Biochemist: The target is an SRPBCC family protein from Micrococcaceae: MLLPGDNLIPEPDSVQTMAVTISAPPAQVWPWLVQMGVDRAGLYSYTWVENGLLRLGVTNADRIHPEWQDLKVGDTIAFTPPGYPGGRRGPRVAELESCRHLVLDSSPGAPAGTVTGTWQFILHDTGDGGTRLLLRTRTGPGRPAVLRFMDFLLQPGYLFMDRAMLLGIKQRAEREVQKARVATLA

The starting minibinder is: DITYSPDELYEKNFKESKEAGEKLYKKLKEKKKTSKDPKKIEKLLKIVKIALEIMELIEKLVKKLNKNQ

Modelled complex:
């Protein structure tokens, strides 16, 4: 199935797609995606891994921050803080369509102009007030050998953290819908 | 391509990574027998063994988190 961002890596070495169904419309899910970043709302993963093991120094937000809703093409979503080895790093926004998709270019150490990795967040309206949130990751030729070796060592950990991120977004979006429903009944 | 739940994708990739790591470990042990530089192979064996041990720790953590849901 073709998804937004697939054309950035026409002949990928790896494609993985995970999805969760969220009982909240895309407009209630989208704000959680655009505010991500270790220097912003965090990445919604396991706090003890992020801060205890990886020492990222994040606080995962539990509300929408209006000041962090201005994400645009070309912005970097930080996965590491400035004081981290290698400095502030993270994927760059390659494509963005509000409430529809957020496509990130994650090509650390890549040859000039080559996209070697993508993070593709896609929101599909379920038609019943819900969202099917997909995370597709694609890797292509030209990734440095060190990164390929680190992927071998850390792949289960990456997926463990990605799982937490998607479930964290689901929990937050559904909680906000529940809070709004309670406020309306009161 | 197939779309997985987060748990399905984790389980699939954990199994594949563990199997690949175990195969690599066996291949390196065989290569060490005929290598001109067995110390280099021994370093790689230690790295792969550490990676396999980390995978086991991750598996224990995931089981613990799923049990506490």
């Amino acid at each position: 199935m073709l998804l937004p961002g697939d054309n950035l890596i026409p002949e990928p070495d790896s494609v993985q797609t995970m999805a969760v169904t969220i009982s909240a419309p895309p407009a209630q899910v989208w704000p959680w995606l655009v505010q991500m970043g270790v220097d912003r709302a965090g990445l919604y993963s396991y706090t003890w891994v992020e801060n205890g093991l990886l020492r990222l120094g994040v606080t995962n937000a539990d509300r929408i921050h209006p000041e962090w809703q201005d994400l645009k093409v070309g912005d970097t979503i930080a996965f590491t803080p400035p004081g981290y080895p290698g400095g502030r790093r993270g994927p760059r926004v390659a494509e963005l369509e509000s409430c529809r998709h957020l496509v990130l270019d994650s090509s650390p150490g890549a040859p000039a102009g080559t996209v070697t990795g993508t993070w593709q967040f896609i929101l599909h309206d379920t038609g019943d007030g819900g969202t099917r949130l997909l995370l597709r990751t694609r890797t292509g030729p030209g990734r440095p050998a060190v990164l390929r070796f680190m992927d071998f060592l850390l792949q289960p950990g990456y997926l463990f953290m990605d799982r937490a991120m998607l479930l964290g977004i689901k929990q937050r979006a559904e909680r906000e819908v529940q809070k709004a429903r309670v406020a309306t009944l009161a | 391509d197939i779309t997985y739940s987060p748990d399905e994708l984790y389980e699939k990739n954990f199994k594949e990574s563990k199997e690949a790591g175990e195969k690599l470990y066996k291949k390196l042990k065989e290569k060490k027998k005929t290598s001109k530089d067995p110390k280099k192979i021994e370093k790689l064996l230690k790295i792969v063994k550490i990676a396999l041990e980390i995978m086991e720790l991750i598996e224990k953590l995931v089981k613990k988190l799923n049990k506490n849901q």

Structural biologist: All structures and effects here are computed, not measured.

Biochemist: What does T3L+L24Y do to the starting template?

Structural biologist: Binder T3, in the N-terminal loop, rests against target T17, while L24 in helix 1 has no steady partner. Predicted binding is reduced. The mutant has no reliable placement on the target, so contacts cannot tell us which swap is responsible.

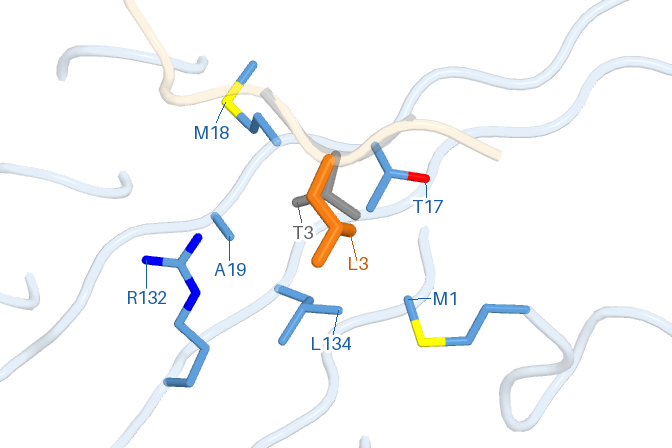
T3L near target T17, M18 and A19, with the old side chain gray, the new one orange and target residues blue. Dashes in these pictures mark polar contacts in a single prediction; the text goes by what most predictions agree on, which may be fewer bonds.

Biochemist: What about Y10F+A20G+V62L?

Structural biologist: In helix 1, Y10 contacts target P156 and A20 contacts target F152; in helix 2, V62 meets target F160. This mutant outperforms in silico and becomes the template. F10 keeps the proline contact, though binder F14 loosens its own, and G20 only grazes target F152. L62 reaches target R163 as well as F160. Leucine's longer reach and the loss of a hydroxyl may suit this nonpolar patch, but no swap is isolated.

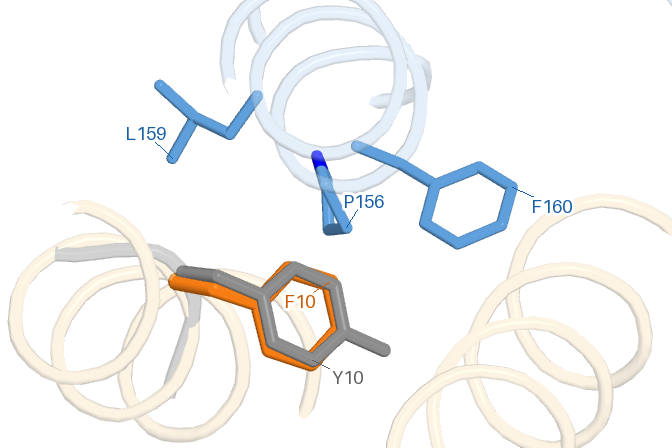
Y10F beside target P156, L159 and F160.

Biochemist: How does F10H+N13L+F14W fare, all in helix 1?

Structural biologist: F10 lies against target P156, which F14 just brushes. N13 hydrogen-bonds to target Q16 and contacts Q155 and L159. Predicted binding is greatly reduced, and no dependable complex emerges. Leucine cannot make that hydrogen bond, histidine is more polar and tryptophan is bulkier; any could contribute.

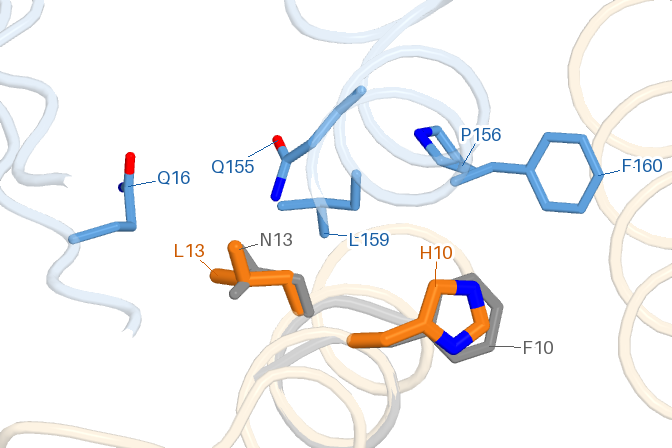
N13L and F10H with target Q16, Q155, P156, L159 and F160.

Biochemist: And L9E+N13R?

Structural biologist: L9 in helix 1 nestles among target Q16, M18 and L159, beside the hydrogen bond from binder N13. The pair is expected to reduce affinity sharply, and the binding mode is uncertain. Putting charges into this closely fitted, partly nonpolar site probably costs too much in lost hydration.

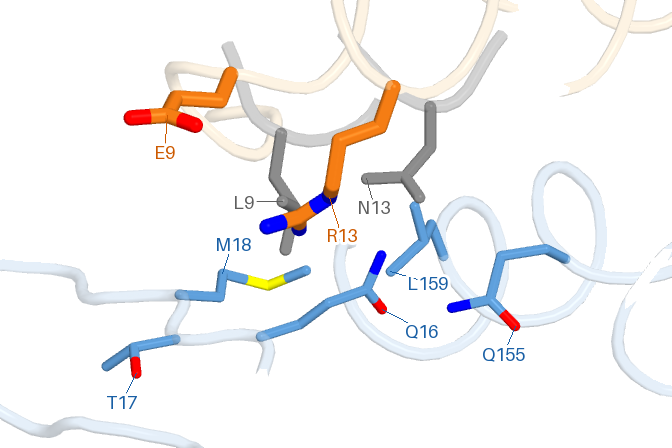
N13R and L9E, laid onto the template's pose, near target Q16, M18, Q155 and L159.

Biochemist: What happens with N13Q alone?

Structural biologist: N13, again, bonds to target Q16 and touches Q155 and L159. Predicted binding is greatly improved, and this becomes the template. Q13 retains those interactions and adds target P156, while binder S17 gains contact with target F152. The extra methylene probably fills the space better while preserving a neutral amide for hydrogen bonding, which neither leucine nor arginine offers.

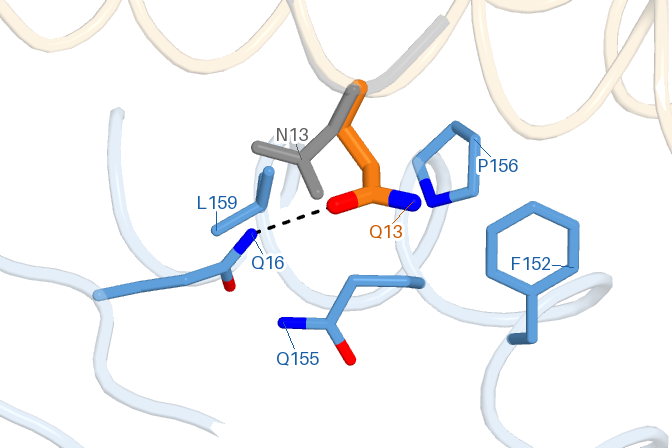
N13Q among target Q16, F152, Q155, P156 and L159.

Biochemist: How about D1E+L9F+L24F?

Structural biologist: At the binder's tip, D1 forms a salt bridge with target R136 and a hydrogen bond to the target's M1 backbone. L9 sits against target Q16, M18 and L159, and binder L24 now meets target F149. The mutant underperforms heavily in silico, with no trustworthy geometry. A ring may crowd position 9, or the longer acid may misalign the tip.

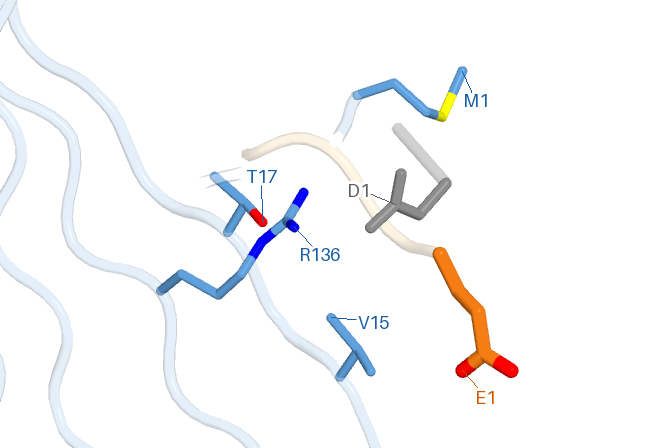
D1E near target M1 and R136.

Biochemist: What is predicted for D7S+F10H+G20A?

Structural biologist: Along helix 1, D7 pairs with the charge of target R163, F10 contacts target P156, and G20 skims target F149 and F152. Predicted binding is much reduced, and the new contacts cannot be assigned. Serine gives up the salt bridge, and histidine may again be too polar for the proline's surface, but their effects are entangled.

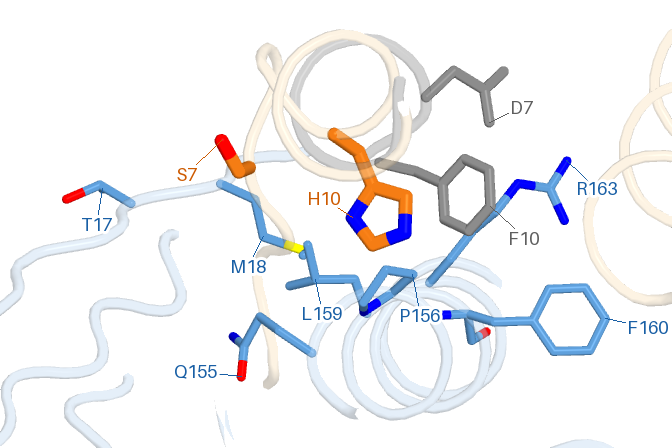
D7S and F10H, overlaid on the template's pose, with target P156, F160 and R163.

Biochemist: And L24F+E59R?

Structural biologist: L24 leans on target F149, while E59 in helix 2 makes no lasting contact. The pair is expected to enhance affinity and is carried forward as the template. F24 stays against target F149, and R59 has no steady partner either. Binder F10 gains target F160, while binder E16 eases away from target F152. Aromatic pairing or the changed charge could help. Either way, L24F alone seems unlikely to explain the drop with D1E+L9F+L24F.

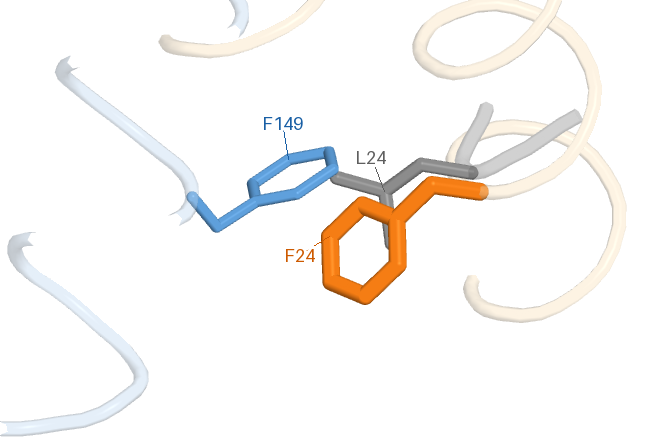
L24F beside target F149.

Biochemist: What does I47A do?

Structural biologist: I47 in helix 2 rests on target M150. Predicted binding is essentially unchanged, so the template keeps isoleucine. Alanine hardly reaches the methionine, suggesting that this contact contributes little.

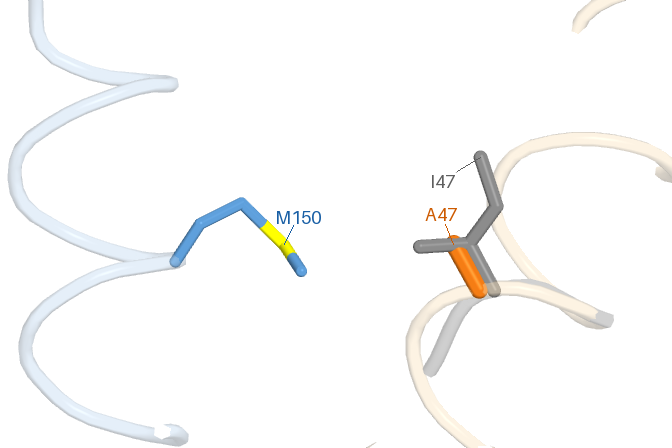
I47A beside target M150.

Biochemist: And Y4F?

Structural biologist: Y4, in the N-terminal loop, makes backbone-to-backbone hydrogen bonds with target T17 and A19. The mutant performs about the same in silico and is not adopted. F4 keeps those bonds, presumably because main-chain pairing has no need of the ring's hydroxyl.

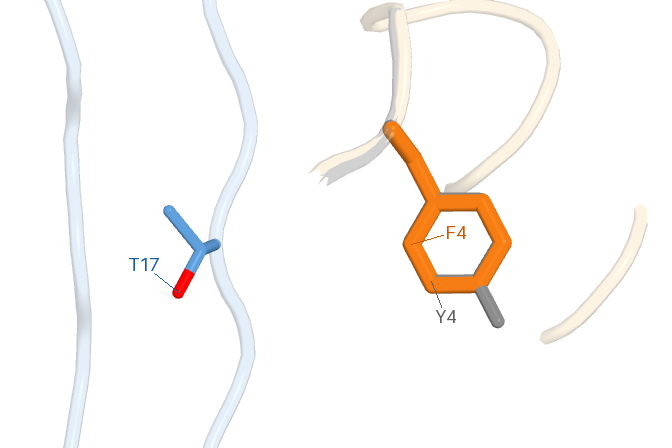
Y4F next to target T17.

Biochemist: What comes of S5E+I58S?

Structural biologist: Loop residue S5 lightly touches target A19, and I58 in helix 2 lies against target F160. The swaps are expected to reduce affinity substantially. E5 forms a salt bridge with target R132 and S58 still meets target F160, but binder D1 loses its bridge to target R136. The new pairing may pull the loop out of position, while serine offers less nonpolar surface.

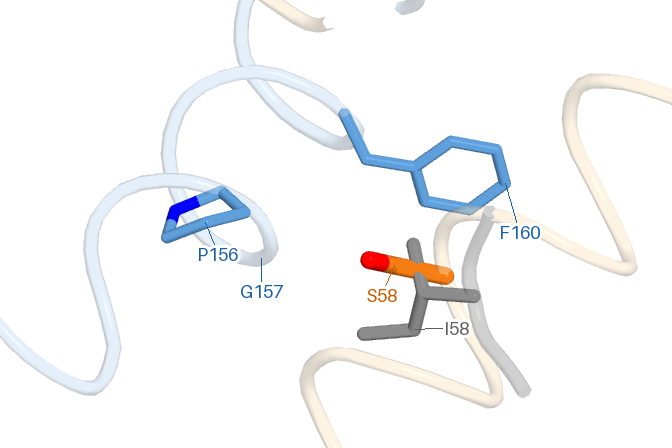
I58S near target P156, G157 and F160.

Biochemist: What does T3D+F10A do?

Structural biologist: T3 touches target T17, and F10 spans target P156 and F160. This mutant underperforms by a wide margin in silico and finds no convincing placement. Removing the ring probably leaves a hydrophobic gap, though the added charge in the loop could also matter.

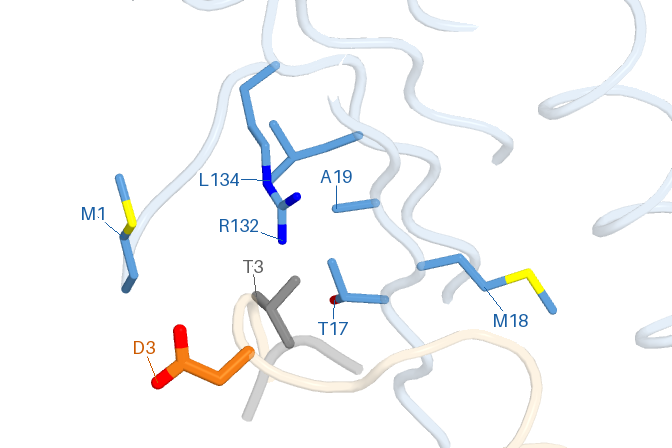
T3D near target T17, A19 and R132.

Biochemist: How does G20A+I47A+I58S compare?

Structural biologist: G20 grazes target F149 and F152, I47 contacts target M150, and I58 contacts target F160. Predicted binding is about unchanged, and the template stands. A20 settles against target F149, A47 nearly loses its partner, and S58 keeps its own. Binder S17 and V48 pick up target L153 and M150, respectively, perhaps compensating. So I58S appears tolerable, at least in this company.

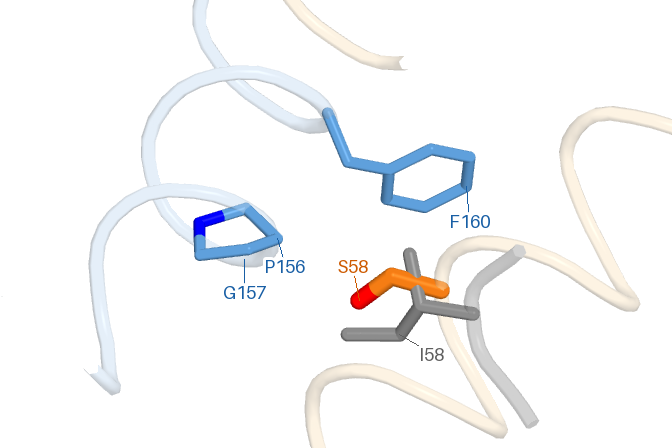
I58S with target P156, G157 and F160.

Biochemist: What about L9M+E16D+L61K?

Structural biologist: L9 contacts target Q16, M18 and L159, binder E16 in helix 1 brushes target F152, and L61 in helix 2 meets target W48. Expected affinity stays about level, and the template is retained. M9 adds target T17, D16 remains marginal, and K61 touches target W48 and F160. Flexible methionine and lysine's aliphatic stem can plausibly stand in for the leucines.

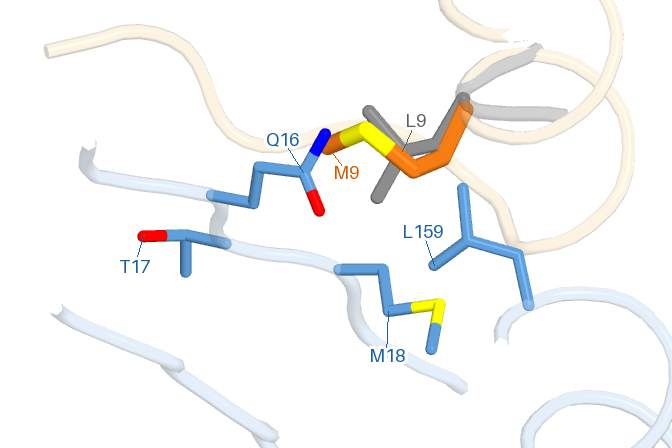
L9M among target Q16, T17, M18 and L159.

Biochemist: And S5E+G20A?

Structural biologist: S5 has only faint contact with target A19, as G20 does with target F149 and F152. Predicted binding is reduced. E5 again bridges to target R132, and A20 presses on target F152. These gains don't explain the drop, but both mutants carrying S5E underperform, making it the likelier cause.

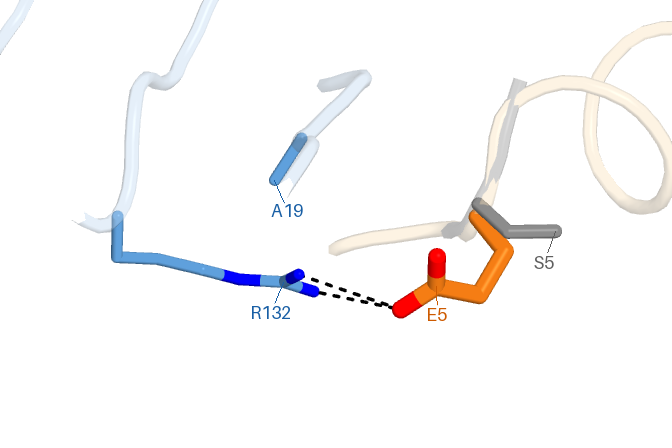
S5E with target A19 and R132.

Biochemist: What does E16D do by itself?

Structural biologist: Binder E16 only skims target F152. Predicted binding is effectively unchanged, so the swap is not kept. The shorter acid makes the same glancing contact, suggesting that length matters little here.

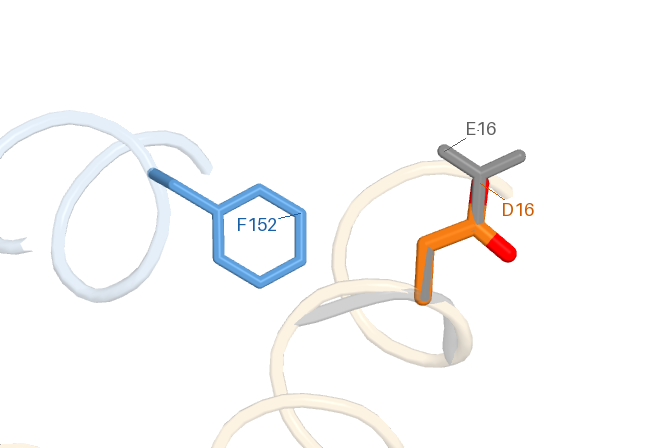
E16D beside target F152.

Biochemist: And E16S?

Structural biologist: Starting from that same light contact with target F152, the mutant roughly matches the template in silico and does not replace it. Serine also just brushes the ring, so the charge appears dispensable too.

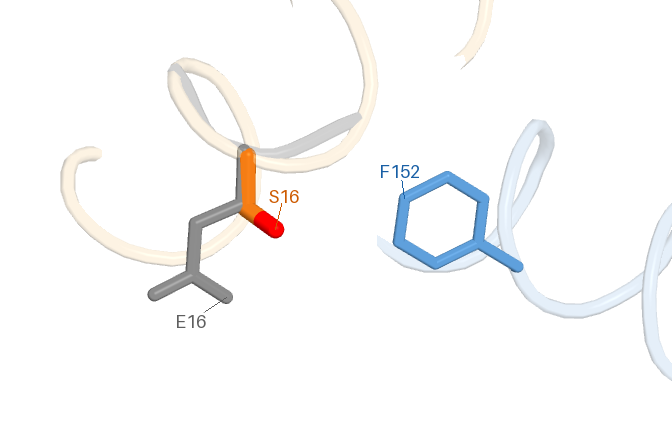
E16S beside target F152.

Biochemist: Which design comes out best overall?

Structural biologist: The one carrying Y10F+N13Q+A20G+L24F+E59R+V62L, which far outperforms the start in silico and has a confidently predicted interface: DITYSPDELFEKQFKESKEGGEKFYKKLKEKKKTSKDPKKIEKLLKIVKIALEIMELIRKLLKKLNKNQ

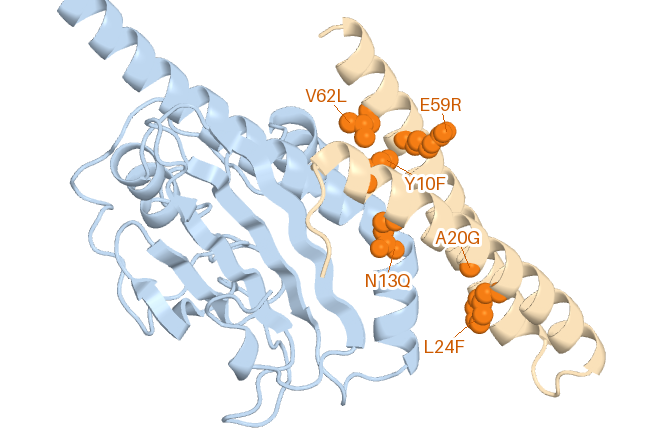
The whole final complex, with the target pale blue, the binder pale orange and side chains that differ from the start as orange spheres.

Biochemist: So what does this target want from a binder?

Structural biologist: The predictions favor nonpolar coverage of the target's helical surface from F149 to F160, supported by well-placed polar groups. The clearest preference is glutamine at binder position 13, bonding to target Q16 while reaching P156. Around it they favor leucine or methionine at 9 and phenylalanine at 10, though F10, G20, F24, R59 and L62 are supported only in combination. The best model also retains backbone pairing at binder position 4, and salt bridges from D1 and D7 to target R136 and R163.

Binder positions 16 and 47 tolerate smaller side chains, and position 4 can lose its hydroxyl. On the evidence of combined swaps, the predictions disfavor charge or a bulky ring at 9, losing the amide at 13, small or polar residues at 10, and glutamate at 5 despite its new salt bridge. Changes at 1, 3 and 7 appear only in mutants with reduced predicted binding, so those residues are best kept.